# Minibinder designs against the Actinomycetes septum formation-related domain protein

Target, septum formation-related domain-containing protein (possibly one domain of it): MTPQRLQTLWWSWASSAAPGQSPVEDATGQYCGDSQPFGVWLVAGTASGTADRHCQVPAALPLAGPAAAQVTKDQNDCAAFLAAAKGEVLLDGKPVQLEKMEPTKITYETEQGSKEGFSCGLWFRANPLSPGQHTLTLRGSSGSFANEVNYDLAVVKL
Starting design, an 83-residue minibinder: METLNEIVRRQAKREAKNFKDPSPDISYEDFKGYNPLVVVQYLRSQGQKALNKGDTELVEKIRKIIRKIIEKNPELFKKAIEE

Modelled complex:
Amino acid sequence: MTPQRLQTLWWSWASSAAPGQSPVEDATGQYCGDSQPFGVWLVAGTASGTADRHCQVPAALPLAGPAAAQVTKDQNDCAAFLAAAKGEVLLDGKPVQLEKMEPTKITYETEQGSKEGFSCGLWFRANPLSPGQHTLTLRGSSGSFANEVNYDLAVVKL
Amino acid sequence: METLNEIVRRQAKREAKNFKDPSPDISYEDFKGYNPLVVVQYLRSQGQKALNKGDTELVEKIRKIIRKIIEKNPELFKKAIEE
């Protein structure tokens, strides 16, 4: 899956939920399974602060998501966000390699219809997890943006 | 070009109103005649909500229904996964 395709799927997933029900706004993980694609399981940071989420995840799917991500109208704003971005992803307490995704033009779905923008950030991908309990921590910052999400993942055969 | 995943997400918004609410008597037969991709997306969402409520019996029933739908539609789900 290309950086453009992953970022398009993710922003569509994050932006197409009803107000207050997005995976980014989710305080508990109750919305984490909503509208998930079929070939990858997406995870989300939060807009600010911290969140602790409990999610059921299919065992056969790779995981992907951002430590720090933004979509902007102006490519230079995304480039500035990325230049200041820092991130860390821990899977079962172990660091996961981050992929730096340069500003890429995307068209994505929102609750109010399609939007265009430039997407960028620090992203991770992980192979499918074994059935059972796993932990996933997403940390990211850029400028005044900072977030941390701690997932408890219940990985199940489906 | 619009992908199968994008088509399903749009169609699910229109069709979710028609699905039976999850209950202890939910079964595979309740979802015959619907698009299998749309049903699985709906049931993944409902499975998470049942888990958050601690309804482990319903979670397991939902998992079994999802598994059966995928098993009955192997080429469709292979195509959707490969996008």

## The site

The binder is a small bundle of helices. In the starting model, its first, second and fourth helices surrounded F38, an aromatic residue on an exposed loop of the target running from D34 to G39. Binder residues V8, L37, V40, F77, A80 and I81 all lay against that ring. Around it, N5, R9, Q41, R44 and S45 made polar contacts with the same loop, and R9 also paired with the target's E109. Further along helix 2, Q48, L51 and N52 faced Q30, C32, H54, C55 and Q56. On helix 3, R63 and R67 reached the target's tail near V156 and L158.

Everything here is computed, structures and outcomes alike: each verdict comes from how a structure prediction model scored the interface, and nothing was measured in the lab. Whether any of these designs really binds is unknown. Each design below is compared with the parent sequence, meaning the best design up to that point.

## 1. K13N

The mutation sat on helix 1 of the binder, toward the edge of the interface. Predicted binding was essentially unchanged, and the starting design remained the parent sequence. K13 had hydrogen-bonded to the backbone of the target's S16; the shorter, uncharged N13 held no steady contact with the target. The lost bond was probably worth little, as might be expected of a single contact at the rim.

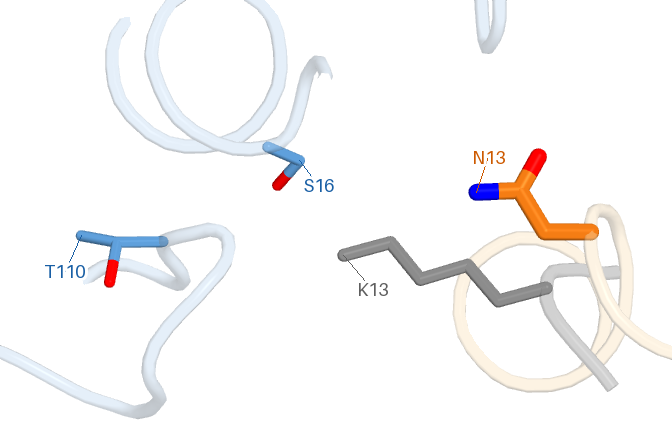
Close-up of K13N with target residues S16 and T110 (old side chain gray, new one orange, target residues blue). The close-ups each come from a single predicted structure, whose polar contacts are dashed; only those that persist from model to model count as bonds in the text.

## 2. Q41Y, R44L, S45A

Three neighboring residues on helix 2 changed together. Predicted affinity was far lower, so the parent sequence stayed. In the parent, Q41 touched S35 and bonded to the backbone of Q36, R44 bonded to the backbone of P37, and S45 bonded to D34. With the three replacements, the model no longer gave a trustworthy arrangement of the two proteins. Two of the three new side chains, L44 and A45, cannot hydrogen-bond, which may have cost the design its grip on this polar stretch of loop. The blame cannot be divided among the three.

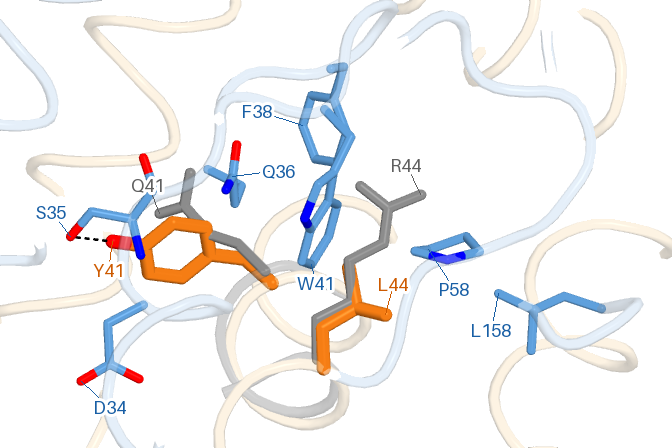
Close-up of Q41Y and R44L with target residues D34, S35, Q36, F38, W41, P58 and L158.

## 3. L51N

This mutation was on helix 2, where L51 rested against the target's Q56. The predicted effect was neutral, and the parent sequence was kept. N51 still touched Q56 and added a hydrogen bond to it. Nearby, Q48 gained contact with Q56 but gave up its touch on Q30 and its bond to the backbone of H54. A polar side chain seems tolerated beside the polar Q56, with gains and losses roughly balancing.

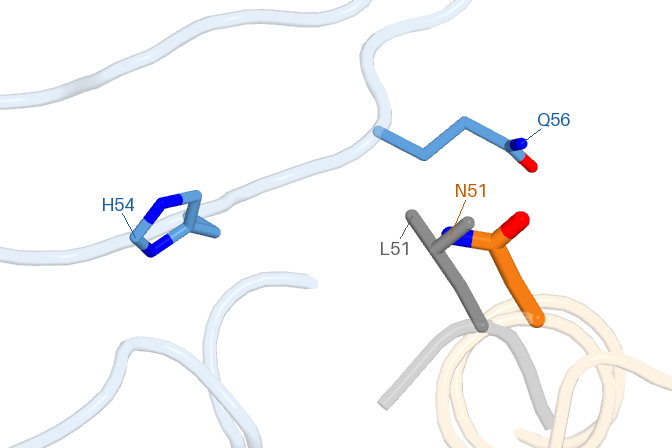
Close-up of L51N with target residues H54 and Q56.

## 4. A80D

A80 lies on helix 4, one of the small residues against the target's F38. With aspartate there, predicted binding was far weaker, and the parent sequence did not change. The model lost confidence in how the partners fit together, so no new contact can be read from it. The likely reason is that a charged side chain is poorly matched to an aromatic ring in a greasy pocket.

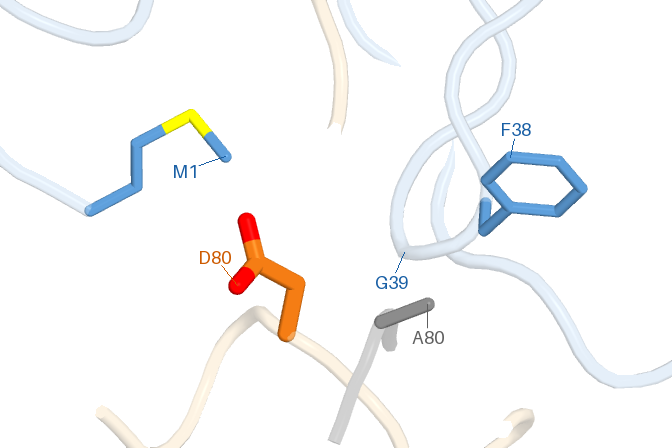
Close-up of A80D, laid onto the earlier design's pose, with target residues M1, F38 and G39.

## 5. L37N

L37, near the start of helix 2, also lay against F38. The predicted effect of replacing it with asparagine was strongly negative, and the parent sequence stood. No dependable pose came out of the prediction. Asparagine is polar where leucine is greasy, so the mutation probably took away part of the hydrophobic surround that F38 needs.

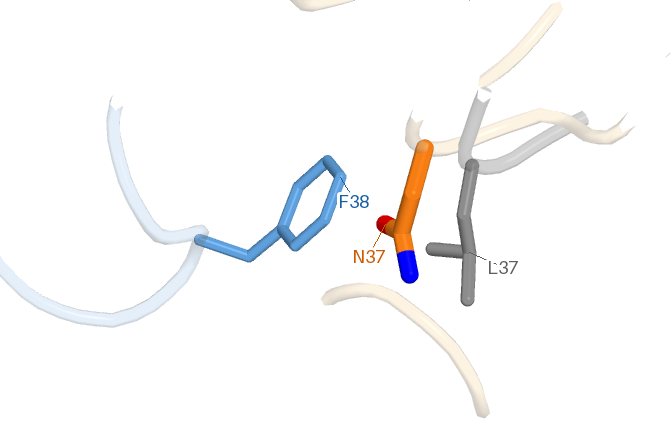
Close-up of L37N, laid onto the earlier design's pose, with target residue F38.

## 6. L51Y

Position 51 on helix 2 came up again, this time with tyrosine in place of leucine. Predicted binding was stronger, and this design became the new parent sequence. Where L51 had touched only Q56, Y51 lay against both Q56 and A154 on the target's strands. The larger aromatic side chain probably helped by covering more of that surface.

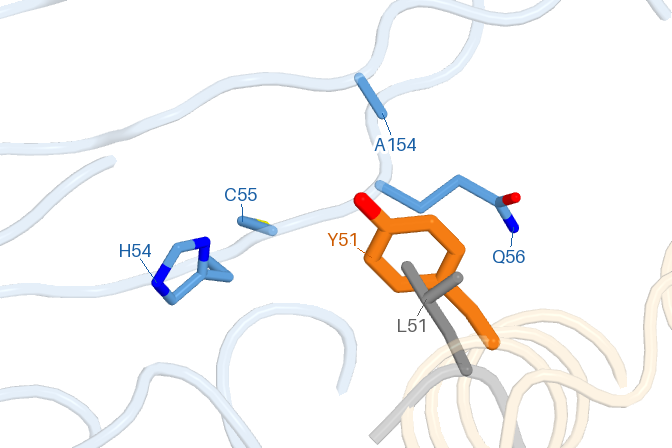
Close-up of L51Y with target residues H54, C55, Q56 and A154.

## 7. Q48R

Q48 sits near the middle of helix 2. Changing it to arginine gave a much lower predicted affinity, and the parent sequence with Y51 was retained. Q48 had rested on the target's C32 and hydrogen-bonded to the backbone of H54 and Q56. With R48, the model found no reliable way to dock the binder. A longer, charged side chain was probably a poor substitute for a neutral one in this spot.

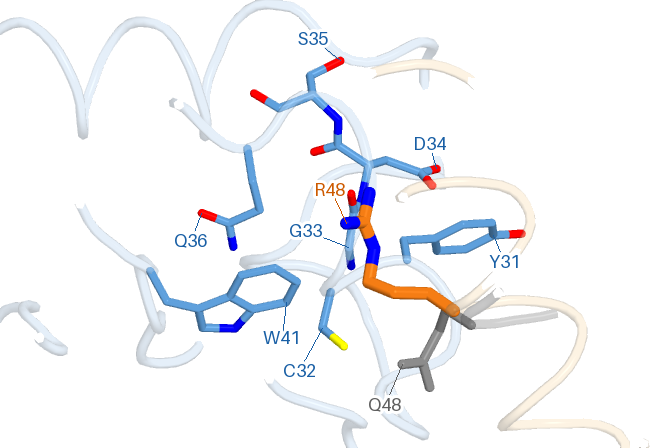
Close-up of Q48R, laid onto the earlier design's pose, with target residues Y31, C32, G33, D34, S35, Q36 and W41.

## 8. S23K, L37N, S45V

One mutation fell in a binder loop and two on helix 2. Predicted binding was far weaker for the set, leaving the parent sequence in place. S23 had no steady contact with the target, L37 lay against F38, and S45 bonded to D34. The combined variant produced no pose worth trusting. L37N had already done as badly alone, so it could account for the result by itself; what S23K and S45V contributed cannot be told.

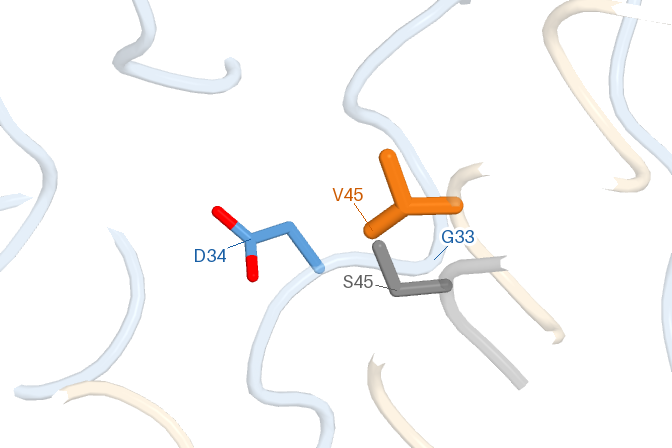
Close-up of S45V with target residues G33 and D34.

## 9. E6K, L37A, Q48D

These mutations were spread over helix 1 (position 6) and helix 2 (positions 37 and 48). The predicted effect was strongly negative, and the parent sequence held. E6 had sat close to the target's E109, two like charges side by side, so lysine might have looked like relief. Yet the model again lost a convincing interface. L37A shortened a side chain that touched F38, and Q48D put a charge where Q48 had bonded to the backbone of H54 and Q56. Either change could plausibly have done harm, but the three were not separated.

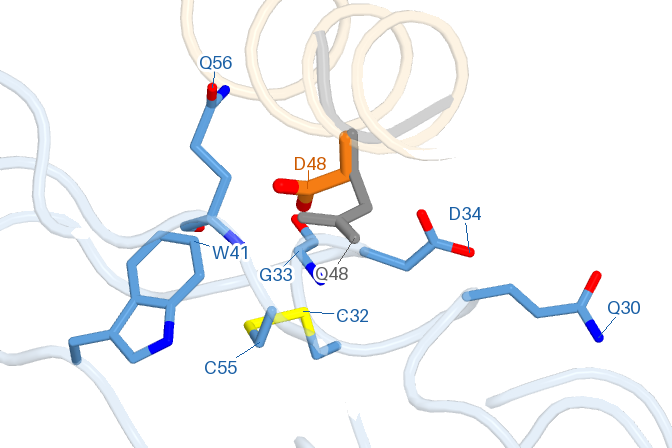
Close-up of Q48D, laid onto the earlier design's pose, with target residues Q30, C32, G33, D34, W41, C55 and Q56.

## 10. R67M

This mutation was on helix 3, beside the target's tail. Predicted affinity stayed level, and the parent sequence was not replaced. R67 had touched L158 and bonded to its backbone; M67 kept the touch without the bond. R44, elsewhere in the binder, also lost its bond to the backbone of P37. Methionine is greasy and so is L158, which may be why giving up the polar contact cost so little.

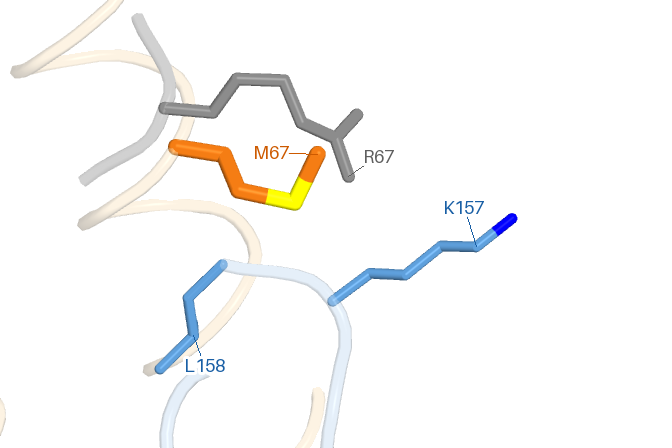
Close-up of R67M with target residues K157 and L158.

## 11. S45D

On helix 2, S45 was replaced by aspartate, with nothing else altered. Predicted binding was far weaker, and the parent sequence remained. S45 had hydrogen-bonded to the target's D34 and rested against it. D45 instead placed a negative charge close to the negative charge of D34. Repulsion between the two is the probable cause.

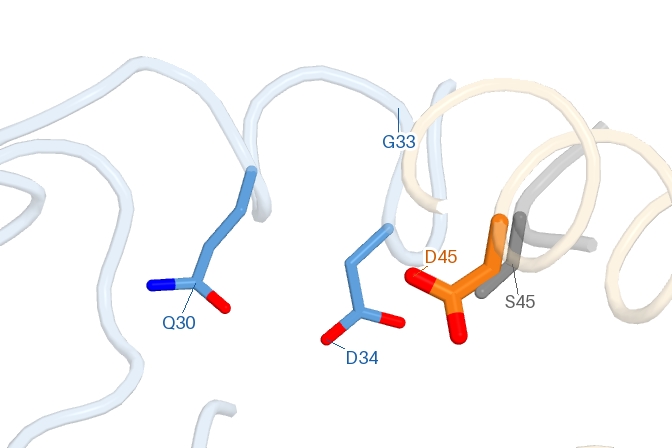
Close-up of S45D with target residues Q30, G33 and D34.

## 12. L37W

Tryptophan replaced L37, the helix 2 residue against F38. Predicted affinity was far lower, and the parent sequence carried on unchanged. The model could not place the binder with confidence. Tryptophan is hydrophobic, so greasiness alone does not seem to be enough here; its much greater bulk probably did not fit the space beside F38.

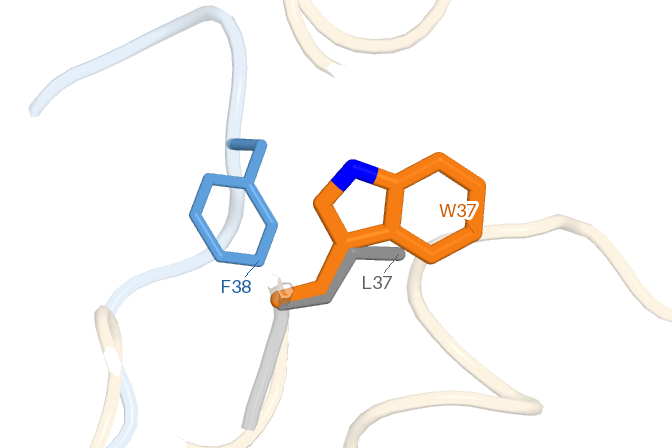
Close-up of L37W with target residue F38.

## 13. N52Q

This mutation lengthened a side chain on helix 2 by one carbon while keeping its amide. Predicted binding was stronger, and the design became the parent sequence. N52 had only touched Q30 on the target; Q52 kept that contact and hydrogen-bonded to the backbone of G29 and H54. Elsewhere R9 gained contact with S12 and Q48 with Q56, while R44 lost its bond to the backbone of P37 and Q48 its bond to that of H54. The extra reach of glutamine is the likeliest source of the gain.

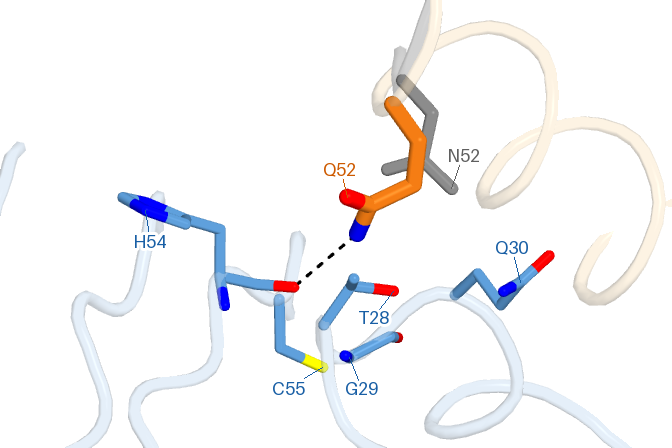
Close-up of N52Q with target residues T28, G29, Q30, H54 and C55.

## 14. R63H

R63, on helix 3, gave way to histidine. The predicted effect was positive, and this design was taken forward as the parent sequence. R63 had lain against V156 and bonded to the backbone of K157; H63 bonded to Q56 and lay against L158. R44 regained its bond to the backbone of P37 and Q48 touched G33, though Y51 lost contact with H54 and I66 with L158. Histidine can both hydrogen-bond and pack through its ring, which may suit this mix of polar and greasy neighbors.

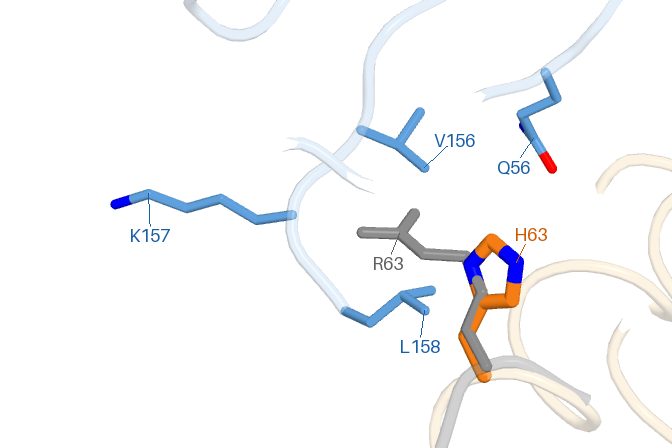
Close-up of R63H with target residues Q56, V156, K157 and L158.

## 15. F77R

F77 sits on helix 4, its ring against the target's F38. With arginine there, predicted binding was far weaker, and the parent sequence was kept. R77 turned to the tail, bonding to the backbone of L158, and no longer touched F38. R9 lost its bond to the backbone of S35, and Q48 its contacts with G33 and Q56. One new hydrogen bond probably could not make up for an aromatic side chain lost from the pocket.

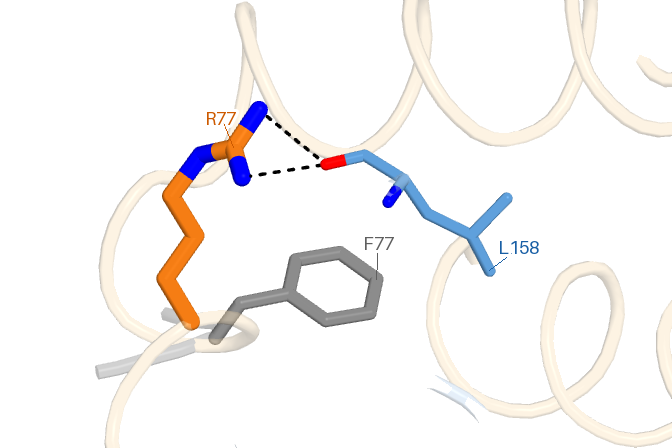
Close-up of F77R, with the old binder laid onto the new pose, and target residue L158.

## 16. R44Q

On helix 2, the charged R44 became a neutral glutamine. Predicted affinity hardly moved, so the parent sequence stayed as it was. R44 had bonded to the backbone of P37; Q44 only grazed G33, Q36, W41 and P58. That bond, which had come and gone in earlier models, was probably not essential.

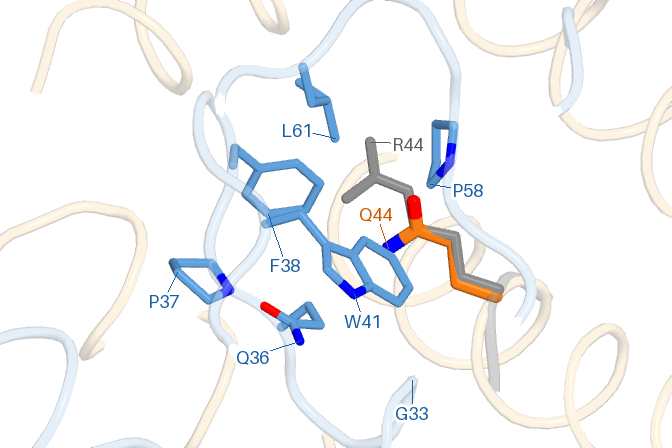
Close-up of R44Q with target residues G33, Q36, P37, F38, W41, P58 and L61.

## 17. S45G, G47S, I81S

Two of these mutations were on helix 2 and the third on helix 4. Together they gave stronger predicted binding, and the design became the parent sequence. S45 had bonded to D34, whereas G45 only brushed G33 and D34. G47 had scarcely met Q56, but S47 bonded to it through both its backbone and its side chain. I81 had lain against F38 and G39, and S81 merely skimmed G39. The new bonds to Q56 may have helped, but the contacts do not fully explain the gain, and no single mutation can be credited.

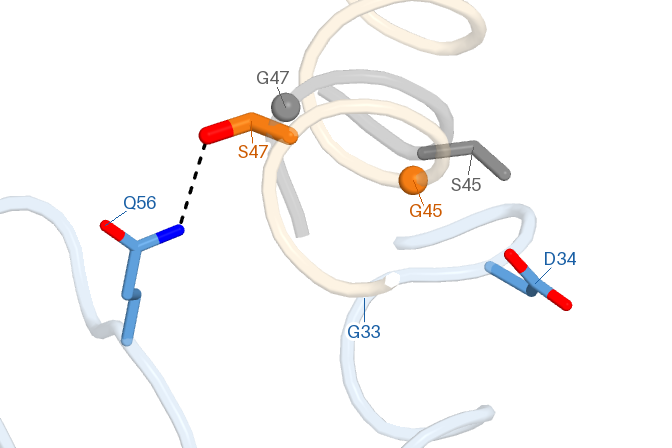
Close-up of S45G and G47S with target residues G33, D34 and Q56.

## 18. V59Q

This mutation was on helix 3, where V59 just reached the target's Q56. Predicted binding was no different, and the parent sequence was left alone. Q59 formed a hydrogen bond to Q56, but S47 lost its backbone bond to the same residue and H63 its contact with V156. The new bond probably only offset those losses.

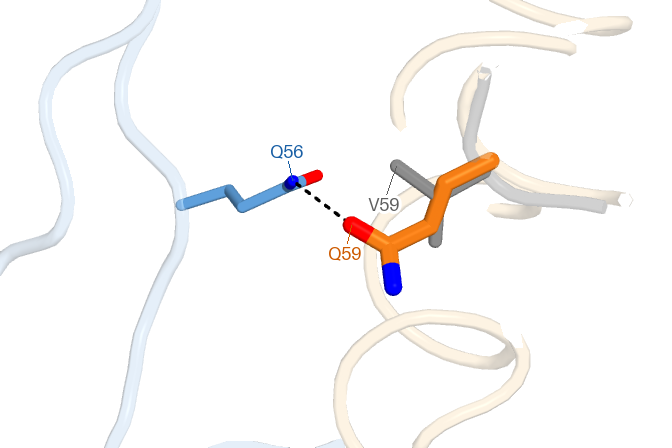
Close-up of V59Q with target residue Q56.

## The best design

The best design was number 17, which carries L51Y, N52Q, R63H, S45G, G47S and I81S. Its predicted binding is far stronger than that of the starting design, and its modelled interface is confident.

Final design: METLNEIVRRQAKREAKNFKDPSPDISYEDFKGYNPLVVVQYLRGQSQKAYQKGDTELVEKIHKIIRKIIEKNPELFKKASEE

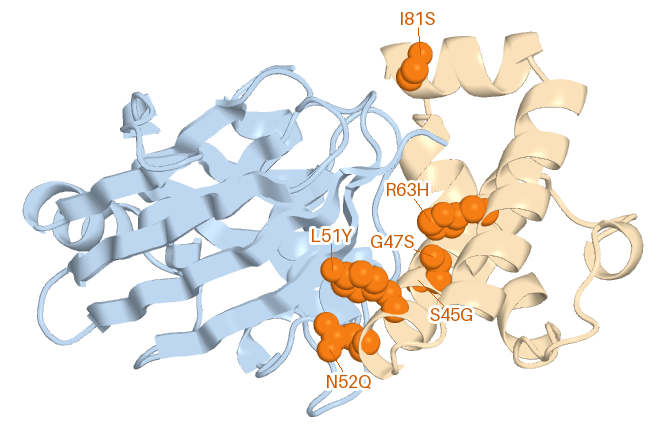
The whole final complex, target pale blue and binder pale orange, with the side chains that differ from the start shown as orange spheres.

## What this target wants from a binder

The predictions favor a greasy pocket closed around the target's F38. L37 is its most tested wall: asparagine and tryptophan each failed alone, and alanine failed in company, so a mid-sized hydrophobic side chain looks best. F77 and A80 should stay uncharged. The edge at position 81 seems more forgiving, since serine appeared there in the best design, though only alongside other mutations.

Next to D34, a negative charge at position 45 is to be avoided. Glycine was acceptable there as part of a winning set. Farther along helix 2, position 48 favors a neutral glutamine that can bond to the target's backbone; arginine failed there alone, and aspartate failed within a group. Position 51 favors a broad aromatic side chain over Q56 and A154, and position 52 an amide long enough to reach the backbone around G29 and H54. Serine at 47 may help by bonding to Q56, but it was never tested alone.

Near the tail, histidine at 63 was predicted to be better than arginine, while position 67 accepted either arginine or methionine. Positions 13, 44 and 59 each took a single substitution with little predicted effect, so extra polar contacts there appear to matter less than keeping F38 well covered and the middle of helix 2 well matched.